The starting design was a nanobody of 121 residues, modelled against a DUF2203 domain-containing protein from Chloroflexota.

Target sequence: MPPRLFTLAEANALLPQARQLVATMLDARQEILDLQPRLWPAVEKAVYNGGSKTLSEAARQIIIIQDVLLALADLGIQVKDINTGLIDFPARYQGRIVLLCWQWDEPSVQFWHDVDDGFAGRKPTSSWE

Starting nanobody: EVQLVESGGGTVQPGGSLRLSCEVSGTTSGLKLWGWDRQAPGKQRELVATITAYGITVYADSVKGRFAISRDKDKNTVYLEMNNLKPEDTAVYYCDVFSLDLRTGRITVSWGQGTQVTVSS

Here is the predicted structure of the unmutated complex.
């Protein structure tokens, strides 16, 4: 299947839905971090009392993240960093494929970069014609 | 970067058994959880089983007593033994690896392309 290409207007129109998905992903990430001291090596010497309940909750949060990644992919959106909520929308600019770039909790899609440049190389969409 | 390759799927009759394997390569340091999840046609993806580095396991209620997850550290491979299979176990099964870097708090999740399990007469 060819990748979906967005105009700036289409990316911003889809952003409310994408924002909800990213928020869900970041909430699940935070739940996992909150469970970390009870689950992982900082307490590794402990026989894990109640461990199946805590492990079950961590696993549930991981599945939530996976579901969000799949849902965003189905919309044609690329997740670039789970930890910062960074997503890209493939787009065409001046005959080439570029990426419209949005990071949690920016008010709109306002930046873009070439495929190889990443977040650090992003430029304002005000430079678009 | 972590790569996962699942194998062992196939078609069996009800009551049959299969063993899924997931070879994990490109492993880096950090805390890991290994798991299997599945997605049946028209249904949401669901947890099947999870295992920690210390051998603590969790199973979905629908598979308890029938499925067993295990890990071979030397082969860096995760297994799912599936016994007494039922038609409702028909799904694509995905291996996944969750990693947490304790120094940075960064989380990564990787999964394979899946392996089909079909339980039918």
């Amino acid at each position: 299947m060819p990748p979906r290409l967005f105009t700036l207007a289409e990316a911003n129109a889809l952003l409310p839905q994408a924002r909800q998905l990213v928020a869900t992903m970041l909430d699940a990430r935070q739940e996992i971090l909150d469970l970390q001291p009870r689950l992982w090596p900082a307490v590794e010497k402990a026989v894990y009392n109640g461990g199946s309940k805590t492990l079950s909750e961590a696993a549930r949060q991981i599945i939530i993240i996976q579901d969000v990644l799949l849902a965003l992919a189905d919309l044609g959106i690329q997740v670039k960093d789970i930890n910062t909520g960074l997503i890209d929308f493939p787009a065409r600019y001046q005959g080439r494929i570029v990426l419209l770039c949005w990071q949690w909790d920016e008010p709109s899609v306002q930046f873009w970069h070439d495929v190889d440049d990443g977040f650090a190389g992003r430029k304002p969409t005000s430079s678009w014609e | 970067e972590v790569q996962l390759v699942e194998s062992g799927g196939g078609t069996v009759q009800p009551g049959g058994s299969l063993r899924l394997s997931c070879e994990v390569s490109g492993t880096t340091s950090g805390l890991k959880l290994w798991g299997w999840d599945r997605q049946a046609p028209g249904k949401q993806r669901e947890l099947v089983a999870t295992i920690t580095a210390y051998g603590i396991t969790v199973y979905a209620d629908s598979v308890k007593g029938r499925f067993a997850i295990s890990r071979d550290k030397d082969k860096n491979t995760v297994y799912l033994e599936m016994n007494n299979l039922k038609p409702e176990d028909t799904a694509v099964y995905y291996c996944d690896v969750f990693s947490l870097d304790l120094r940075t708090g960064r989380i990564t999740v990787s999964w394979g392309q899946g392996t089909q399990v079909t339980v039918s007469s």

Residues are numbered sequentially along each chain, without an antibody numbering scheme. The structures and the effects on binding all came from prediction, so they are plausible estimates and were never measured.

The nanobody lay across a mostly helical surface. Its L31 and L33, in CDR1, met the target's W40, while its CDR2 gathered around the target's L55. Framework residues D37, R45, L47 and W111 lined the target helix running from A59 to L70. In CDR3, F98 touched the target's I32, W40 and I62, R106 formed a salt bridge with the target's D81, and the backbones of G105 and I107 made hydrogen bonds to the target's R29 and N83, respectively.

Each trial changed the best design so far, called the template, and was compared with it.

## Trial 1: position 50

Changing T to D at position 50, in CDR2, was predicted to make binding far worse. The threonine had only grazed the target's L55 and A59, and with aspartate the nanobody had no dependable placement. A charge is costly to bury beside nonpolar side chains, which may have been part of the trouble. The template kept T50.

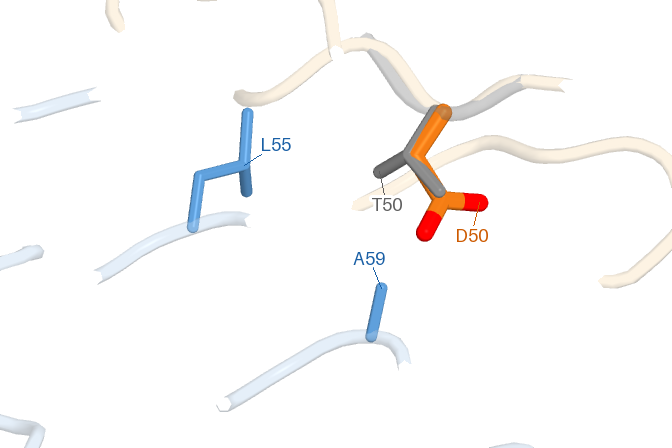
T to D at position 50, overlaid on the template's pose near the target's L55 and A59, with the old side chain gray, the new one orange and target residues blue. Each close-up shows one of several predicted models, with close polar atoms joined by dashes; the text follows the consensus of the predictions, so the two can differ.

## Trial 2: positions 31 and 107

With L to R at position 31 and I to Y at position 107, the modelled interface deteriorated sharply. L31 had rested on the target's W40, and I107 against the target's R29, I32 and L33. The variant could not be placed reliably. Both changes put longer, more polar side chains into largely greasy contacts, so either could have been responsible, and neither was kept.

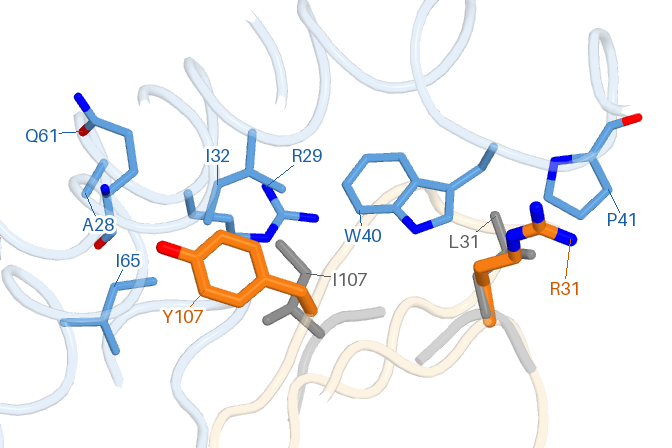
L to R at position 31 and I to Y at position 107, overlaid on the template's pose, with the target's R29, I32, W40 and I65.

## Trial 3: position 109

V to L at position 109, in CDR3, was predicted to stabilize the complex. Valine had reached only the target's Q66, whereas leucine also touched I62 and I65. The extra carbon probably let it cover more of that helix's hydrophobic face. The binder's D37 gained a hydrogen bond to Q66, although its I56 and D96 each gave up a packing contact. This variant became the template.

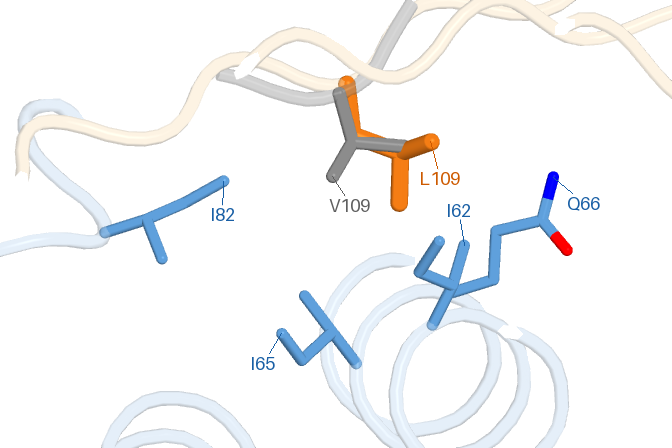
V to L at position 109, beside the target's I62, I65, Q66 and I82.

## Trial 4: positions 33, 100 and 106

The changes were L to I at position 33, L to T at position 100 and R to S at position 106. Predicted binding was much worse. In the template, the binder's L33 touched the target's L55, L100 touched Q36, and R106 paired with D81. No convincing complex emerged for the variant. Serine cannot form that salt bridge, but the other two changes also reshaped contacting side chains, leaving the cause open. All three were dropped.

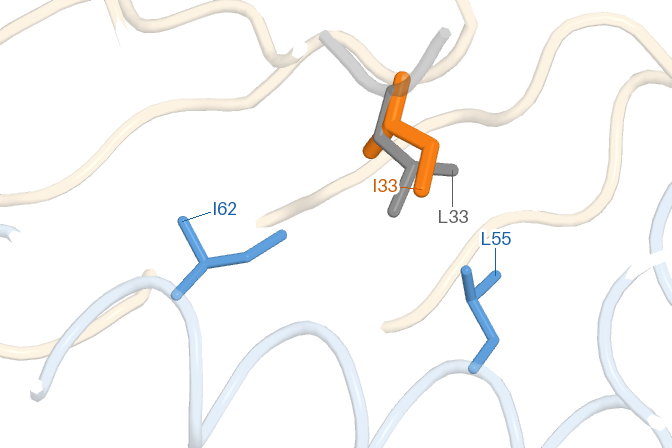
L to I at position 33, overlaid on the template's pose, with the target's L55 and I62.

## Trial 5: positions 54 and 105

Combining Y to K at position 54 with G to F at position 105 improved the modelled interface. K54 stayed against the target's E44, as tyrosine had, and added V43. Its positive charge may have suited the nearby glutamate, though no salt bridge was seen. F105 kept the backbone hydrogen bond to the target's R29 and laid a ring on the target's L33, where glycine had offered no side chain.

Elsewhere, the binder's R45 picked up the target's L70 and I107 picked up I82, while L102 lost Q36. Both changes entered the template, with their separate contributions unknown.

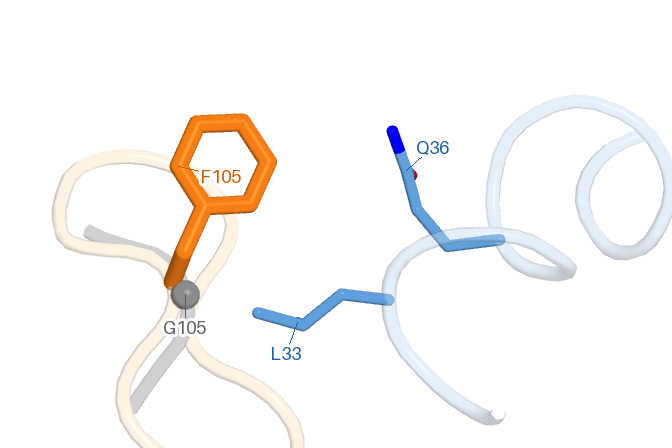
G to F at position 105, next to the target's L33 and Q36.

## Trial 6: positions 33, 54 and 102

L to Y at position 33, K to T at position 54 and L to I at position 102 were together predicted to destabilize the complex greatly. Y33 held on to the target's L55 and added L39, and I102 still met W40. The shorter T54, however, lost the target's V43 and hardly reached E44. The binder's L47 and T52 also lost contacts with I63 and V43, respectively. Looser packing around CDR2 may have contributed, but no single change could be blamed. The template stood.

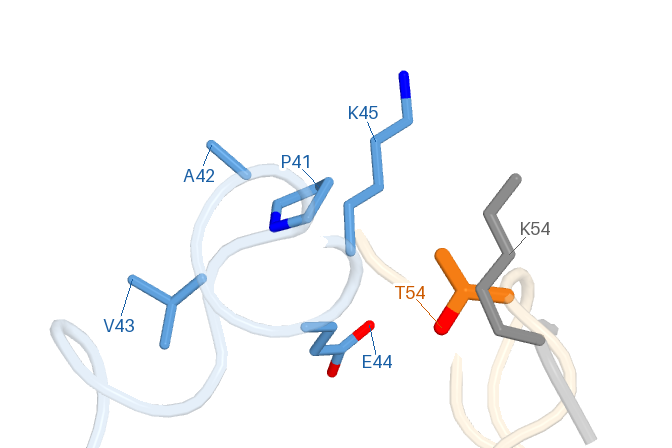
K to T at position 54, near the target's V43, E44 and K45.

## Trial 7: position 102

L to W at position 102, in CDR3, left predicted binding about the same. Leucine had touched the target's W40, and tryptophan touched both W40 and Q36. The site evidently had room for a large ring, but the added contact brought no clear benefit. The template retained leucine.

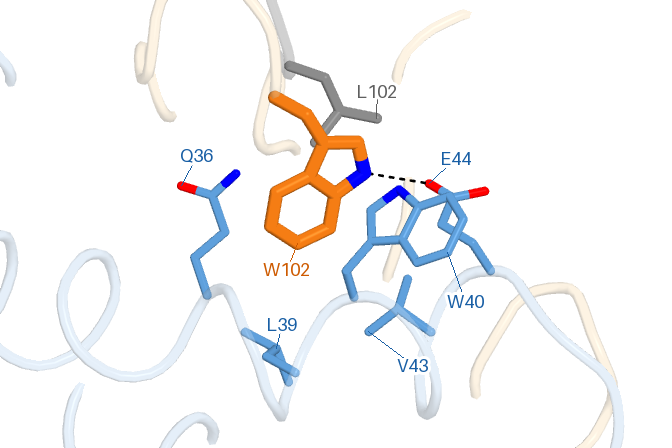
L to W at position 102, with the target's Q36, L39 and W40.

## Trial 8: positions 98, 102 and 107

After F to M at position 98, L to I at position 102 and I to L at position 107, the modelled interface deteriorated severely. F98 had sat against the target's I32 and I62, L102 against W40, and I107 against R29 and I82. The variant's position on the target was uncertain. All three replacements were hydrophobic, which suggests that shape mattered as well as greasiness somewhere in this set. None was carried forward.

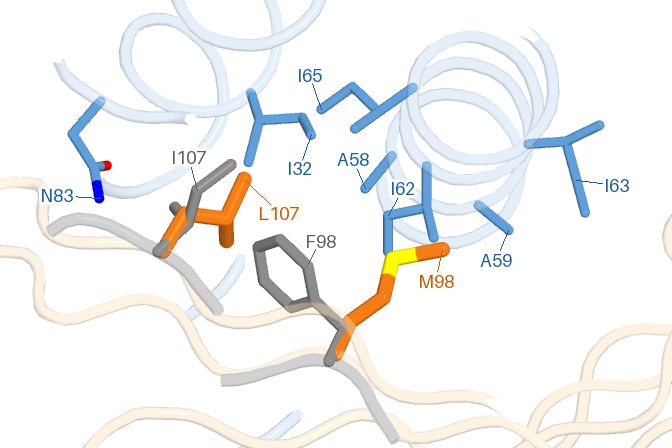
F to M at position 98 and I to L at position 107, overlaid on the template's pose, with the target's I32, I62, I65 and N83.

## Trial 9: positions 52, 98 and 106

This variant carried T to W at position 52, F to Y at position 98 and R to T at position 106, and was predicted to bind far worse. T52 had fitted against the target's V43 and L55, where tryptophan would need much more room. Tyrosine added a hydroxyl to the ring facing the target's I32 and I62, and threonine removed the charge that paired with D81. With no trustworthy arrangement to inspect, these remained possible causes only. The template was unchanged.

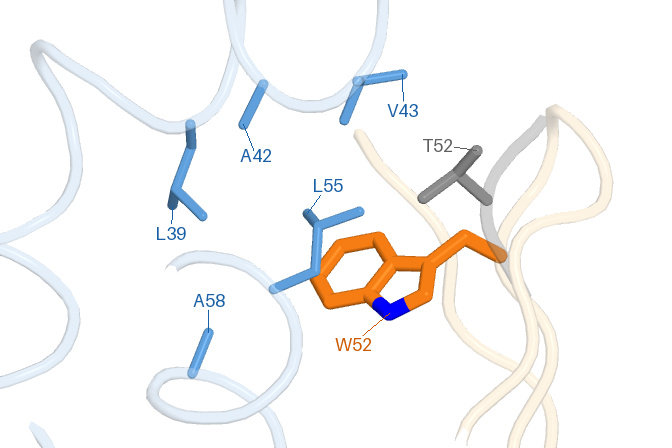
T to W at position 52, near the target's L39, V43 and L55.

## Trial 10: position 98

On its own, F to Q at position 98 was predicted to destabilize the complex severely. Phenylalanine had spanned the target's I32 and I62, and without it the nanobody found no well-defined seat. A polar amide is a poor substitute for a flat, nonpolar ring between two isoleucines. The earlier methionine and tyrosine variants were consistent with a need for that ring, though they carried other changes. F98 stayed.

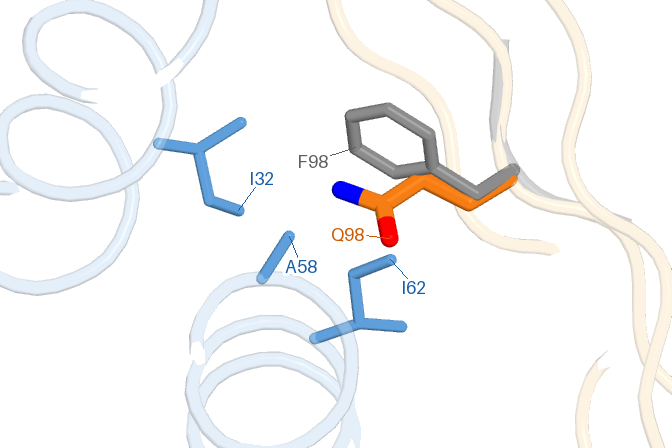
F to Q at position 98, overlaid on the template's pose, with the target's I32, A58 and I62.

## Trial 11: positions 102 and 107

Pairing L to Y at position 102 with I to L at position 107 made the modelled interface deteriorate markedly. L102 had contacted the target's W40, while I107 had contacted R29 and I82 and bonded through its backbone to N83. The variant gave no reliable complex. Because position 102 had tolerated tryptophan, suspicion fell more on position 107, where isoleucine's branching may help hold the backbone extended. That change was never tested alone, and the pair was discarded.

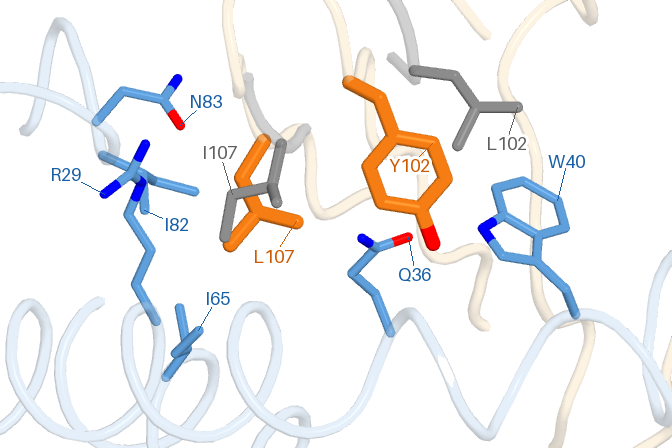
L to Y at position 102 and I to L at position 107, overlaid on the template's pose, with the target's R29, W40, I82 and N83.

## Trial 12: position 106

The nanobody was predicted to bind worse with R to L at position 106. Leucine preserved the contact with the target's N83 but lost the salt bridge to D81. The binder's I107 also came away from the target's I82, and V58 from S52. Arginine's charge therefore seemed to supply something that packing alone did not, and R106 remained.

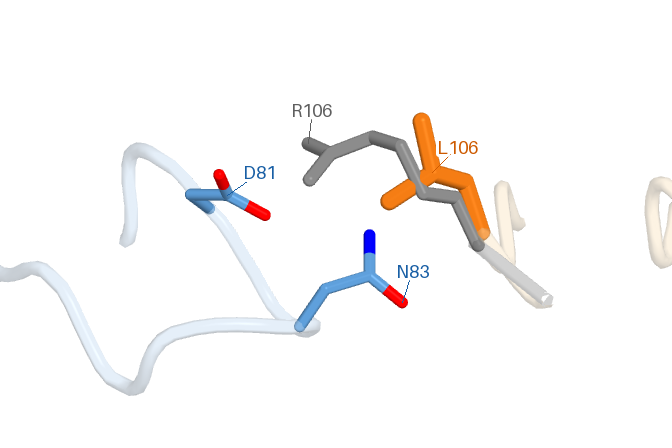
R to L at position 106, beside the target's D81 and N83.

## Trial 13: position 50

T to L at position 50 was predicted to weaken binding drastically. Threonine had made only slight contact with the target's L55 and A59, yet the leucine variant could not be positioned with confidence. Since both a charged and a hydrophobic replacement fared badly, the site may need threonine's compact shape, whether to fit the gap or to support the nanobody's own fold. T50 was kept.

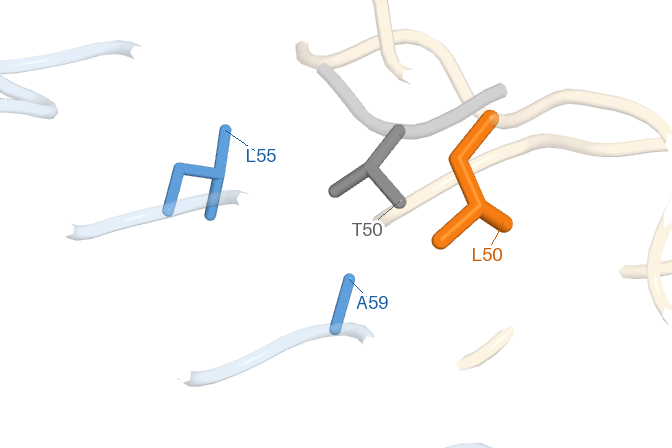
T to L at position 50, overlaid on the template's pose, with the target's L55 and A59.

## Trial 14: positions 31, 102 and 108

The modelled interface improved with L to M at position 31, L to W at position 102 and T to S at position 108. By then L31 touched the target's L39, W40 and V43, and methionine kept L39 and V43. W102 spread over Q36, L39 and W40, where leucine had met only W40, while the binder's L100 lost Q36. Neither residue at position 108 contacted the target consistently.

Tryptophan alone had made little difference, so the gain apparently needed at least one of the other changes. Perhaps flexible methionine let the ring settle more fully. All three joined the template.

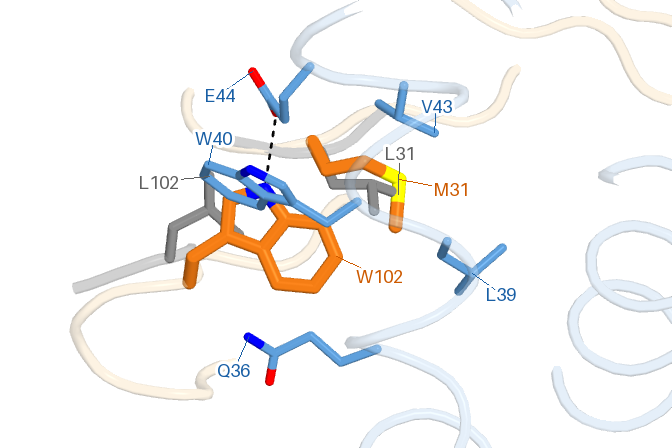
L to M at position 31 and L to W at position 102, with the target's Q36, L39, W40 and V43.

## Trial 15: position 54

K to W at position 54 was predicted to destabilize the complex substantially. Lysine had only brushed the target's V43 in this template, whereas tryptophan engaged V43, A46 and L55, and the whole nanobody shifted. The binder's L33 traded the target's L55 for A59 and I62, and its Q44 gained a hydrogen bond to D74, but M31 lost V43 and D37 lost I63. The bulky ring seemingly won local contacts at the expense of the overall fit. The template kept K54.

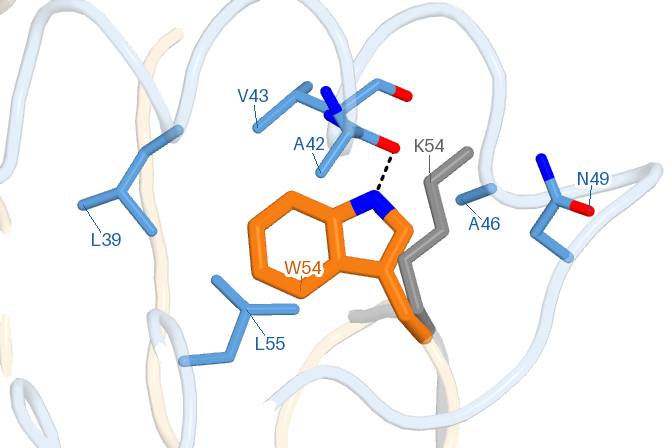
K to W at position 54, with the old binder overlaid on the new pose, near the target's V43, A46 and L55.

## Trial 16: positions 105 and 106

F to I at position 105 and R to Y at position 106 led to worse predicted binding. I105 retained both the backbone bond to the target's R29 and the contact with its L33. Y106 still touched N83 but had no salt bridge to D81, and the binder's V58 gained a contact with S56. The missing charge pair echoed trial 12 and was the likelier cause, although isoleucine could have contributed. Neither change was adopted.

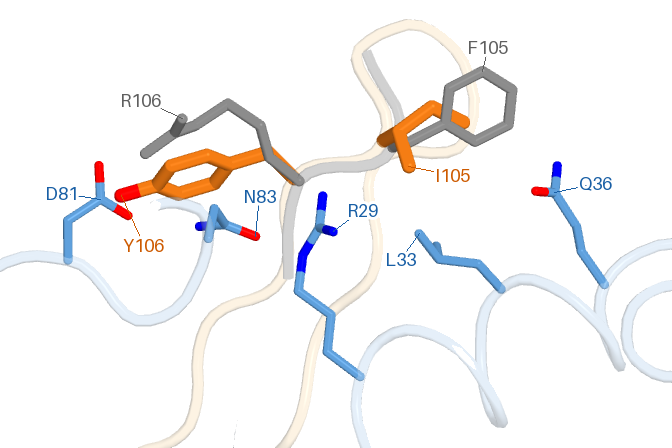
F to I at position 105 and R to Y at position 106, with the target's R29, L33, D81 and N83.

## What this target wants

The best design overall came from trial 14 and carried M31, K54, W102, F105, S108 and L109. It was predicted to bind far better than the start, with moderate confidence in the modelled interface.

Final nanobody: EVQLVESGGGTVQPGGSLRLSCEVSGTTSGMKLWGWDRQAPGKQRELVATITAKGITVYADSVKGRFAISRDKDKNTVYLEMNNLKPEDTAVYYCDVFSLDWRTFRISLSWGQGTQVTVSS

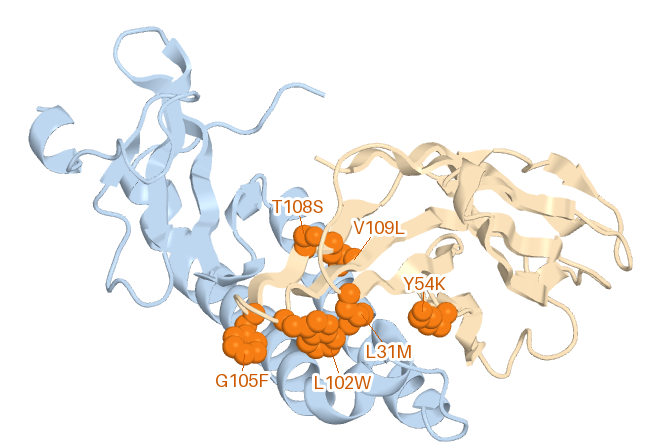
The final complex, with the target pale blue, the binder pale orange and the side chains that differ from the start as orange spheres.

The predictions favored a CDR3 that combined well-fitted hydrophobic side chains with a few polar anchors. That meant phenylalanine at position 98 against the target's I32 and I62, leucine at 109 reaching I62 and I65, and arginine at 106 pairing with D81. The binder's F105 and I107 supplied backbone hydrogen bonds to the target's R29 and N83, and their side chains covered its L33 and I82. M31 and W102 shared the target's patch around L39, although their benefit, like that of F105, appeared only in combinations.

Around the target's L55, the predictions favored keeping the binder's compact T50, with L33, T52 and V58 alongside it. Framework residues D37, R45, L47 and W111 continued to line the target's long helix. The changes to avoid were aspartate or leucine at position 50, tryptophan at 54, a polar replacement at 98, loss of the charge at 106 and, less certainly, replacement of I107. Extra contacts did not by themselves improve predicted binding, and added bulk seemed useful only where the rest of the nanobody could stay in place.